# A helical minibinder against a YciI family protein from Amycolatopsis

The target was a YciI family protein from Amycolatopsis; the sequence shown may be one domain of it. The binder was a 91-residue minibinder. All structures and binding outcomes on this page were computed by models, and none was measured in a laboratory.

Target sequence: MFIVLIDYTAPVEEVDYLLADHAKWLDRHFGAGEFLAAGRRAPHSGCVIVTRPMPQVKLEAVLAANPIVQRRLAQFRIIEFNATRTAPELRLVNEALVV

Starting binder sequence: HNEDDDDNSSQEGAFRLLARMAKEMLEVYREVERKGGGLDDFRDAAAKRLKAAFKELGFDDEEAAIIFEFFYDSFAEENRDLIERLEKRDQ

In silico complex, binder last:
């Protein structure tokens, strides 16, 4: 699974015009079951996303569809890890329980 | 190889994919225009072409439909003149 770190690289005024489109992008990918959690990044202006396991090339396509990324108003970083310990709500992504 | 460049390669991969999808949509546009098709013909052909590419990347049918809409909307905004040209054919 992945942690995605998104940093907005533009003034908040420029990013604000895209926040509705960004929220739509989040909602659609949550609805598809690709995202598990997302929230505001502190102390930076940006977003953190936790995703289910997928090919990294697929995640790159999902991020390329993001309206803030497409406008080059953000930078992102991807951290892959194997979830071998999870809360009960996240059992489906626990690598220790895959059989 | 330089392993400390992984973050840059991920973002470059995303931008390379964005450019590839834009190129694919331009190719579909030219094909539809050549055949005398309209905007609905373009959208249908673009959806078929891009969804097939997304499925190769590990998207299922529902996911491919979702992500296609974001790439299509981006293309339509960047190429508004091309879209308007085809709209006149649908009317």
């Amino acid at each position: 699974m992945f942690i995605v770190l998104i940093d907005y690289t533009a003034p908040v005024e420029e990013v604000d015009y895209l926040l509705a489109d960004h929220a739509k992008w989040l909602d659609r990918h949550f609805g598809a079951g690709e995202f598990l959690a997302a929230g505001r990044r502190a102390p930076h202006s940006g977003c953190v996303i936790v995703t289910r396991p997928m090919p990294q090339v697929k995640l790159e396509a999902v991020l390329a569809a993001n309206p803030i990324v497409q406008r080059r108003l953000a930078q992102f970083r991807i951290i892959e890890f194997n979830a071998t310990r999870t809360a009960p709500e996240l059992r489906l992504v626990n690598e220790a329980l895959v059989v | 190889h330089n392993e400390d460049d992984d973050d840059n390669s991920s973002q470059e991969g995303a931008f390379r994919l964005l450019a590839r999808m834009a190129k694919e949509m331009l190719e579909v546009y030219r094909e539809v225009e050549r055949k005398g098709g309209g905007l609905d013909d373009f959208r249908d052909a673009a959806a078929k072409r891009l969804k097939a590419a997304f499925k190769e990347l590990g998207f299922d049918d529902e996911e491919a439909a979702i992500i296609f809409e974001f790439f299509y909307d981006s293309f339509a905004e960047e190429n508004r003149d091309l879209i308007e040209r085809l709209e006149k054919r649908d009317q």

## The site

The binder faced a mostly helical surface of the target. One target helix offered Lys24, Trp25, Arg28 and His29. Another offered Lys58, Ala61, Val62, Ala64 and Ala65, a largely greasy strip with a charged end. Beyond these lay the arginines Arg71 and Arg72 and a strand containing Gln75, Phe76 and Arg77.

In the starting design, binder helix 1 placed Gln11, Ala14, Phe15, Leu17 and Leu18 over the Ala61–Phe76 side of the site. The loop before helix 3 supplied Gly58 and Phe59, next to target Lys58. Helix 3 ran along both target helices with Glu63, Ile66, Ile67, Glu69, Phe70, Phe71 and Glu77.

Each trial changed the working design, meaning the best one so far, which at first was the starting design.

## Trial 1: Leu57→Val + Phe71→Leu + Glu77→Asp

Binder Leu57, at the end of helix 2, lay against target Val57. Phe71, in helix 3, covered target Ala64 and Ala65, and Glu77, further along, formed a salt bridge with target Arg71. All three substitutions kept the character of the side chain but made it smaller.

The variant was a far poorer predicted binder, and the working design stayed as it was. The model found no reliable placement for it. Lost bulk may have loosened the greasy contacts, but the trial could not say which substitution mattered.

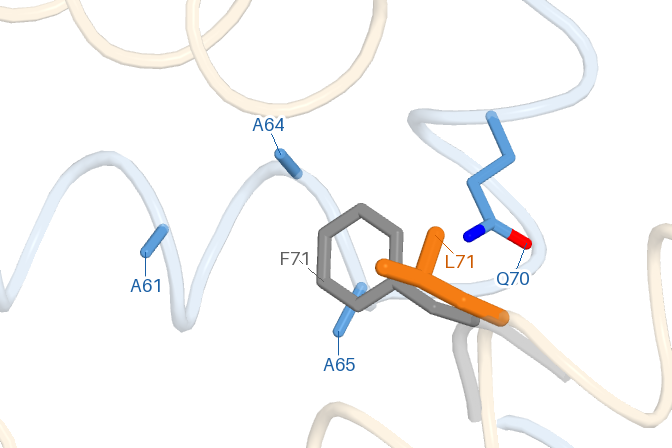
Phe71→Leu, with the variant laid onto the earlier design's pose: old side chain gray, new one orange, and target residues Ala61, Ala64, Ala65 and Gln70 blue. These views use one predicted model apiece and draw its polar contacts as dashes; the text follows the consensus of the predictions, so the two can differ.

## Trial 2: Leu18→Ala

Leu18 sat in helix 1 of the binder, where its side chain rested on target Gln70. Alanine cut it back to a single methyl group.

This was a better predicted binder and became the working design. Ala18 made only light contact with target Ala64, and binder Ile67 no longer reached target Val62. The listed contacts showed losses alone, so they did not explain the gain.

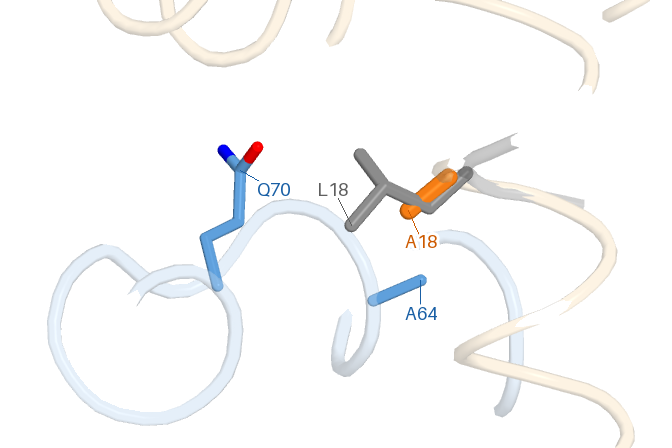
Leu18→Ala beside target residues Ala64 and Gln70.

## Trial 3: Glu63→Ser

Near the start of helix 3, binder Glu63 formed a salt bridge with target Lys58, while also lying close to target Glu34, which carries the same charge. Serine removed the negative charge.

The result was a far poorer predicted binder, so the substitution was dropped. Ser63 hydrogen-bonded to target Glu34, Phe15 gained contact with target Val69, and Asp73 formed a salt bridge with target Lys24. Against that, the hydrogen bond from the backbone of binder Gly58 to target Lys58 was lost, as was the salt bridge. Losing the charge pair with Lys58 probably outweighed relief from Glu34.

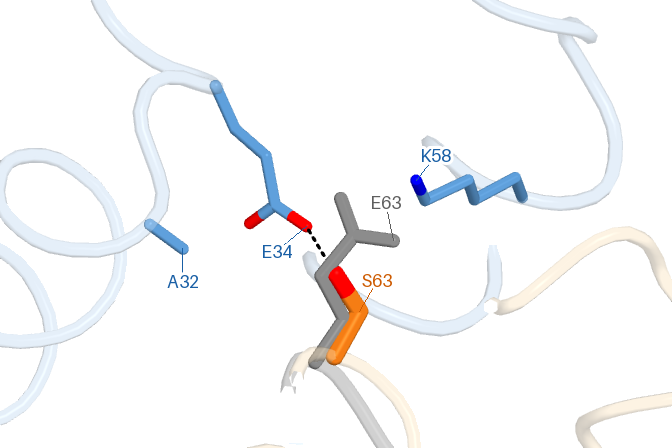
Glu63→Ser beside target residues Ala32, Glu34 and Lys58.

## Trial 4: Glu69→Arg

Binder Glu69, in helix 3, formed a salt bridge with target Arg28. Arginine reversed its charge.

The variant was a poorer predicted binder, and Glu69 was kept. Arg69 held no steady contact with the target, as might be expected when one positive charge is set near another.

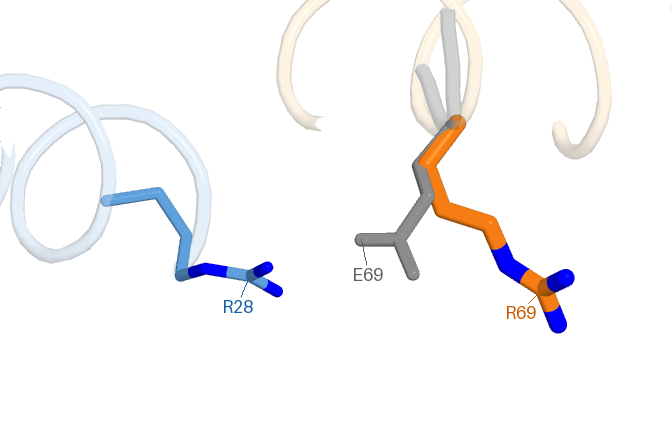
Glu69→Arg beside target residue Arg28.

## Trial 5: Ala22→Asn + Ile66→Glu + Glu78→Leu

Ala22, in helix 1, had no steady contact with the target. In helix 3, Ile66 lay against target Arg28, and Glu78 only grazed target Arg71.

Together the substitutions gave a far poorer predicted binder, and none was carried forward. The pose shifted. Leu78 now rested on target Gln70 and Arg71, and Phe15 reached Val69 and Phe76, but Phe59 lost Val62 and the Gly58 backbone hydrogen bond disappeared. Glu66 ended up near target Glu34, a likely source of repulsion, though the trial did not isolate it.

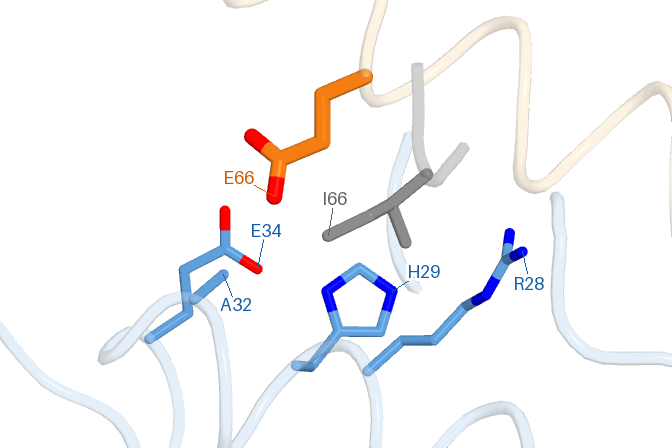
Ile66→Glu beside target residues Arg28, His29, Ala32 and Glu34.

## Trial 6: Phe15→Glu + Glu63→Pro + Phe71→Tyr

Binder Phe15, in helix 1, lay over target Arg72. Glu63 held its salt bridge with target Lys58, and Phe71 covered Ala64 and Ala65. The substitutions brought in a charge, a proline and a hydroxyl group, respectively.

The triple variant was a far poorer predicted binder, and the working design was unchanged. No dependable pose emerged. Removing the charge that paired with Lys58 may have contributed, but the three effects could not be separated.

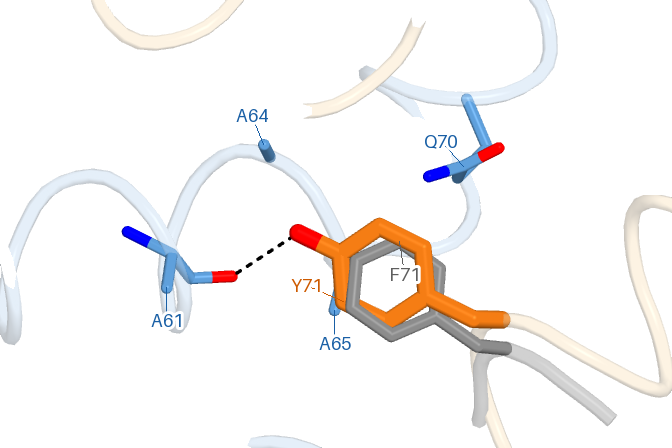
Phe71→Tyr beside target residues Ala61, Ala64, Ala65 and Gln70.

## Trial 7: Phe70→Ile

Binder Phe70, in helix 3, touched target Lys24, Trp25, Arg28 and Ala65, and its backbone hydrogen-bonded to target Gln70. Isoleucine kept the position greasy but removed the ring.

It was a far poorer predicted binder, and Phe70 stayed. Ile70 touched only Ala65, and the neighboring salt bridge between Glu69 and target Arg28 was gone. The smaller side chain probably covered too little of the surface while offering its polar residues nothing in return.

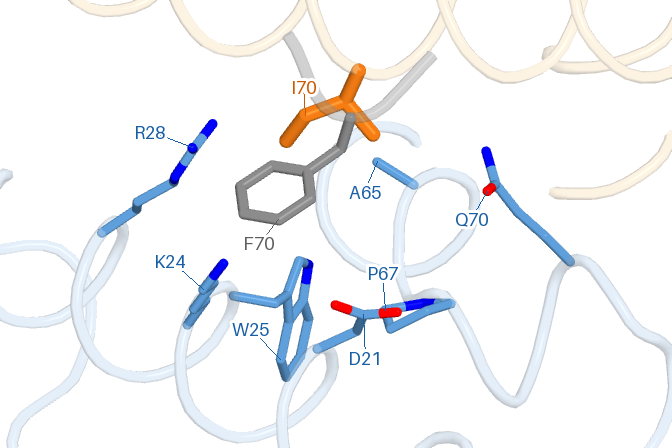
Phe70→Ile beside target residues Asp21, Lys24, Trp25, Arg28, Ala65, Pro67 and Gln70.

## Trial 8: Ala14→Tyr + Glu63→Tyr + Ile67→Trp

Binder Ala14, in helix 1, fitted against target Ala64 and Phe76. Glu63 paired with target Lys58, and Ile67, in helix 3, touched Ala61 and Ala65. Each position received a large aromatic side chain.

This too was a far poorer predicted binder, and the working design stood. The model could not place the variant with any certainty. Crowding is a plausible cause, although the lost Glu63 charge could also have counted.

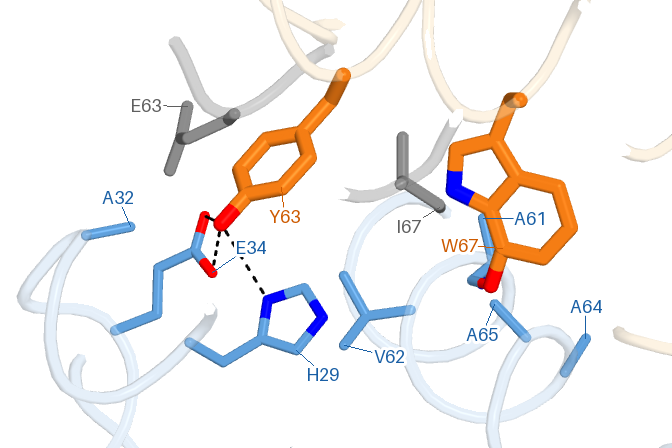
Glu63→Tyr and Ile67→Trp beside target residues His29, Ala32, Glu34, Ala61, Val62, Ala64 and Ala65.

## Trial 9: Asp7→Asn

Asp7 lay in the loop before helix 1 and rested on target Arg77. Asparagine kept nearly the same shape without the charge.

The variant was about as good a predicted binder as the working design, which was therefore retained. Asn7 still rested on Arg77, suggesting that the negative charge added little here.

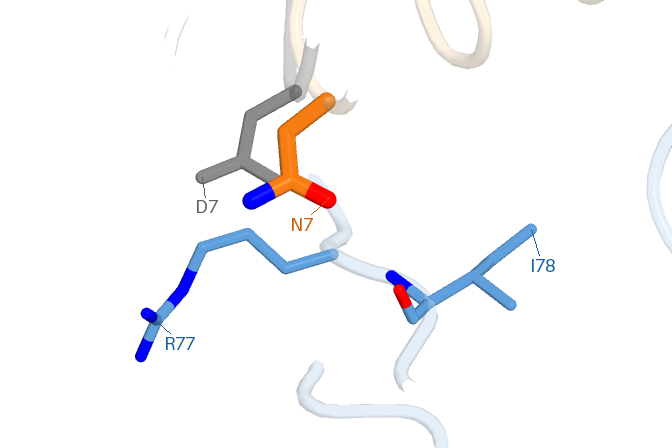
Asp7→Asn beside target residues Arg77 and Ile78.

## Trial 10: Asp7→Trp + Gly58→Glu + Ile67→Phe

Asp7 again started against target Arg77. Binder Gly58, in the loop before helix 3, hydrogen-bonded through its backbone to target Lys58, and Ile67 touched Ala61 and Ala65. All three side chains became larger.

The combination was a far poorer predicted binder and was not kept. It had no trustworthy pose. Added bulk may have disturbed the close fit, but no single substitution could be blamed.

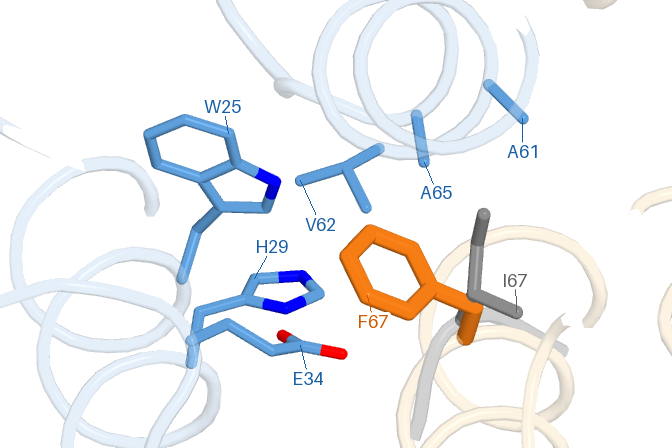
Ile67→Phe, laid onto the earlier design's pose, beside target residues Trp25, His29, Glu34, Ala61, Val62 and Ala65.

## Trial 11: Phe59→Lys

Binder Phe59, in the loop before helix 3, contacted target Lys58, Ala61 and Val62. Lysine replaced its ring with a flexible, positively charged chain.

That made a far poorer predicted binder, and Phe59 was retained. The variant's placement was too uncertain to read. A charged group suits Ala61 and Val62 badly, and target Lys58 would be expected to repel it.

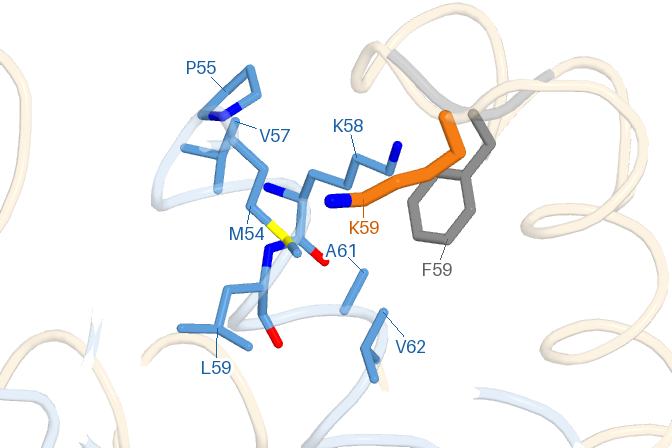
Phe59→Lys, laid onto the earlier design's pose, beside target residues Met54, Pro55, Val57, Lys58, Leu59, Ala61 and Val62.

## Trial 12: Phe59→Leu

The same phenylalanine, with the same three target neighbors, was now replaced by leucine, which is greasy but smaller and not aromatic.

Again the variant was a far poorer predicted binder, and the working design kept its phenylalanine. The pose was once more unreliable. With the lysine result, this suggested that greasiness alone was not enough and that the ring itself mattered.

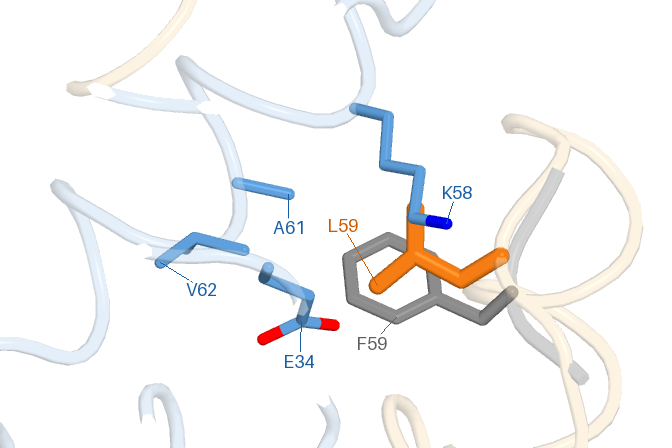
Phe59→Leu, laid onto the earlier design's pose, beside target residues Glu34, Lys58, Ala61 and Val62.

## Trial 13: Ala14→Ser

Ala14, in helix 1, sat against target Ala64 and Phe76. Serine is only slightly larger but adds a hydroxyl group.

Small as it was, the substitution gave a far poorer predicted binder and was rejected. No firm pose was found. A polar group facing two greasy residues is a possible reason, though the size of the drop remained surprising.

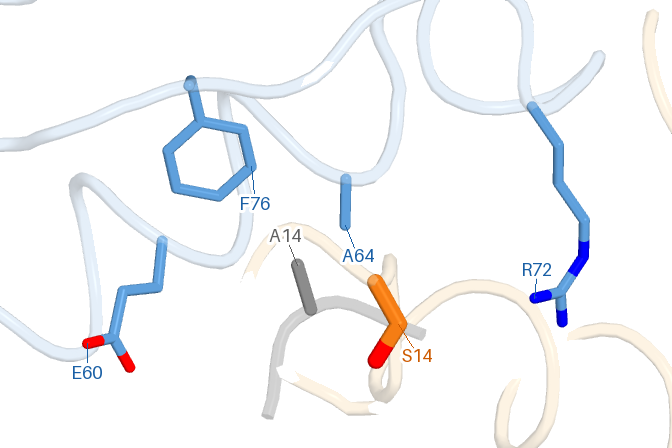
Ala14→Ser, laid onto the earlier design's pose, beside target residues Glu60, Ala64, Arg72 and Phe76.

## Trial 14: Phe15→Lys + Leu57→Met + Glu69→Asp

Phe15 lay over target Arg72. Leu57 made faint contact with target Pro55, Val57, Lys58 and Ala61, and Glu69 held its salt bridge with target Arg28. Lysine brought a positive charge, methionine a more flexible greasy chain, and aspartate a shorter acid.

The triple variant was a far poorer predicted binder, leaving the working design in place. Its pose could not be trusted. Lysine near Arg72 might have been repelled, but the trial did not test it alone.

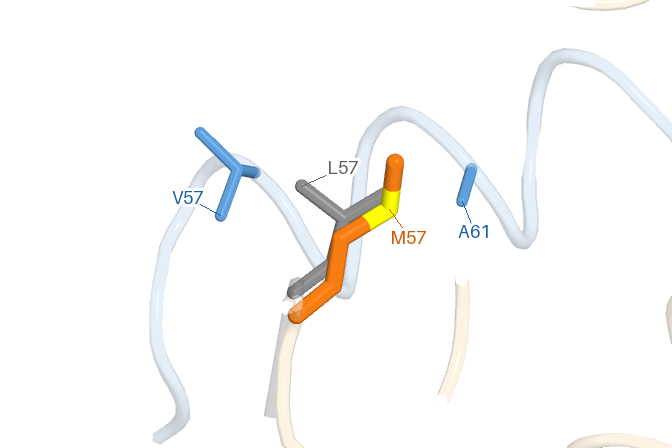
Leu57→Met beside target residues Val57 and Ala61.

## Trial 15: Phe15→Thr

Here Phe15 was changed alone. Its ring over target Arg72 gave way to a small, partly polar side chain.

The outcome was a far poorer predicted binder, and Phe15 stayed. The binder took up a different pose, with Thr15 against target Glu60. Threonine probably had too little greasy surface to hold the original arrangement.

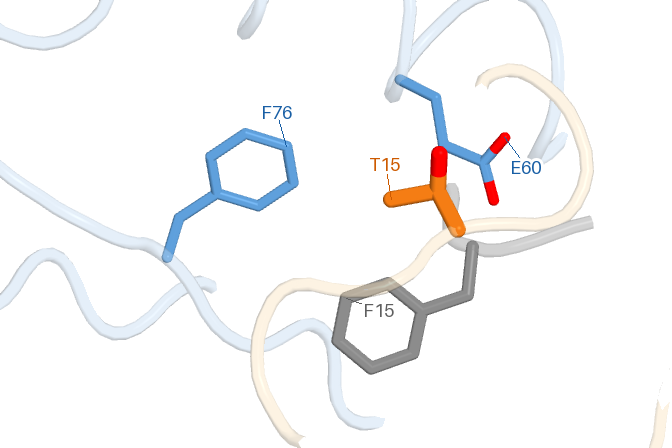
Phe15→Thr, with the old binder laid onto the new pose, beside target residues Glu60 and Phe76.

## Trial 16: Gln11→Met

Gln11, near the start of helix 1, touched target Gln75 and Phe76, and its side chain hydrogen-bonded to the backbone of Phe76. Methionine is similar in length but lacks the amide group.

This was a far poorer predicted binder, so Gln11 was kept. The model offered no secure pose. Loss of the hydrogen bond to the target strand is the likely reason.

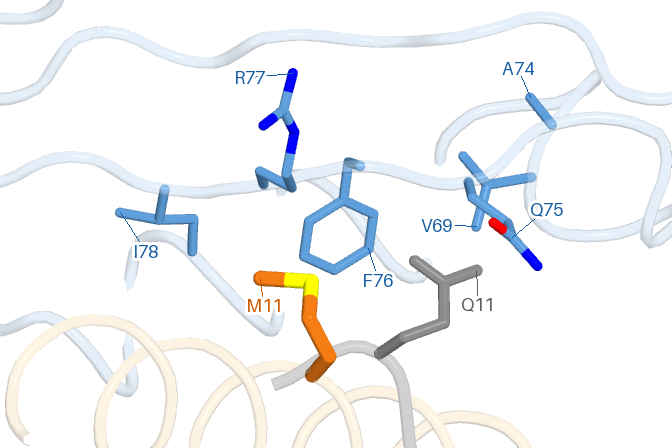
Gln11→Met, laid onto the earlier design's pose, beside target residues Val69, Ala74, Gln75, Phe76, Arg77 and Ile78.

## Trial 17: Ile67→Val + Phe70→Ser + Glu78→Leu

All three positions were in helix 3. Ile67 touched target Ala61 and Ala65. Phe70 spanned Lys24, Trp25, Arg28 and Ala65, with its backbone hydrogen-bonded to Gln70. Glu78 grazed Arg71.

The combination was a better predicted binder and became the working design. Val67 touched Ala61 and Val62, Ser70 hydrogen-bonded to target Arg28 and His29, and Leu78 lay against Arg71. Phe15 gained Val69 and Phe76, while Phe59 lost Val62. Serine's match to two polar partners may have helped, but the gain belonged to the set.

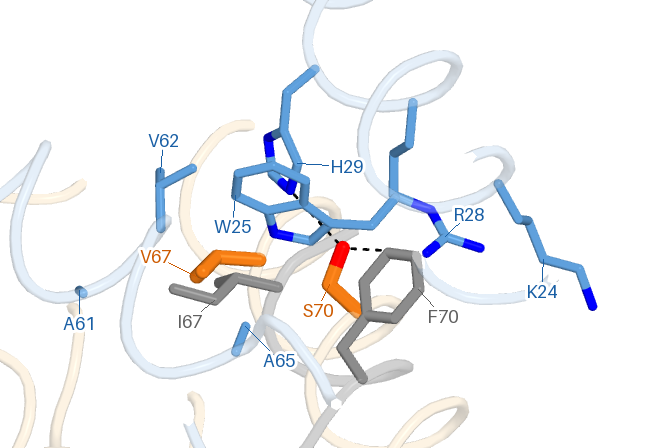
Phe70→Ser and Ile67→Val beside target residues Lys24, Trp25, Arg28, His29, Ala61, Val62 and Ala65.

## The final design

The overall best design came from the last trial. It carried Leu18→Ala, Ile67→Val, Phe70→Ser and Glu78→Leu, and was a far better predicted binder than the starting design.

Final binder sequence: HNEDDDDNSSQEGAFRLAARMAKEMLEVYREVERKGGGLDDFRDAAAKRLKAAFKELGFDDEEAAIVFESFYDSFAELNRDLIERLEKRDQ

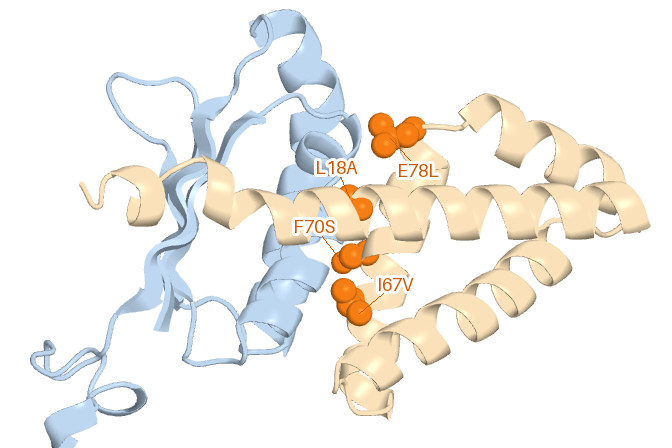
The whole final complex, with the target pale blue, the binder pale orange, and the side chains that differ from the start shown as orange spheres.

## What this target wanted from a binder

The predictions favored aromatic rings at binder positions 15 and 59. Threonine at 15, and lysine or leucine at 59, each did badly alone. Position 14 favored alanine: serine failed alone, and tyrosine failed in a combination. Gln11 was worth keeping for its hydrogen bond to the target strand.

Charge had to match its surroundings. An acid at 63 suited target Lys58, and one at 69 suited Arg28; arginine at 69 was unfavorable. Asp7 tolerated the loss of its charge. Acid near target Glu34 looked risky at 66, though that was seen only in a combination.

At 70, isoleucine alone was poor, whereas serine appeared in a successful set, which hints that polar contacts with Arg28 and His29 can replace the ring. Small side chains looked suitable at 18, where alanine won alone, and perhaps at 67, where valine succeeded and larger aromatics failed, always alongside other substitutions. Leucine at 78 appeared in both a good and a bad set, so its own value stayed open. Phe71 and Leu57 changed only in failed combinations, making it prudent, not proven, to leave them alone.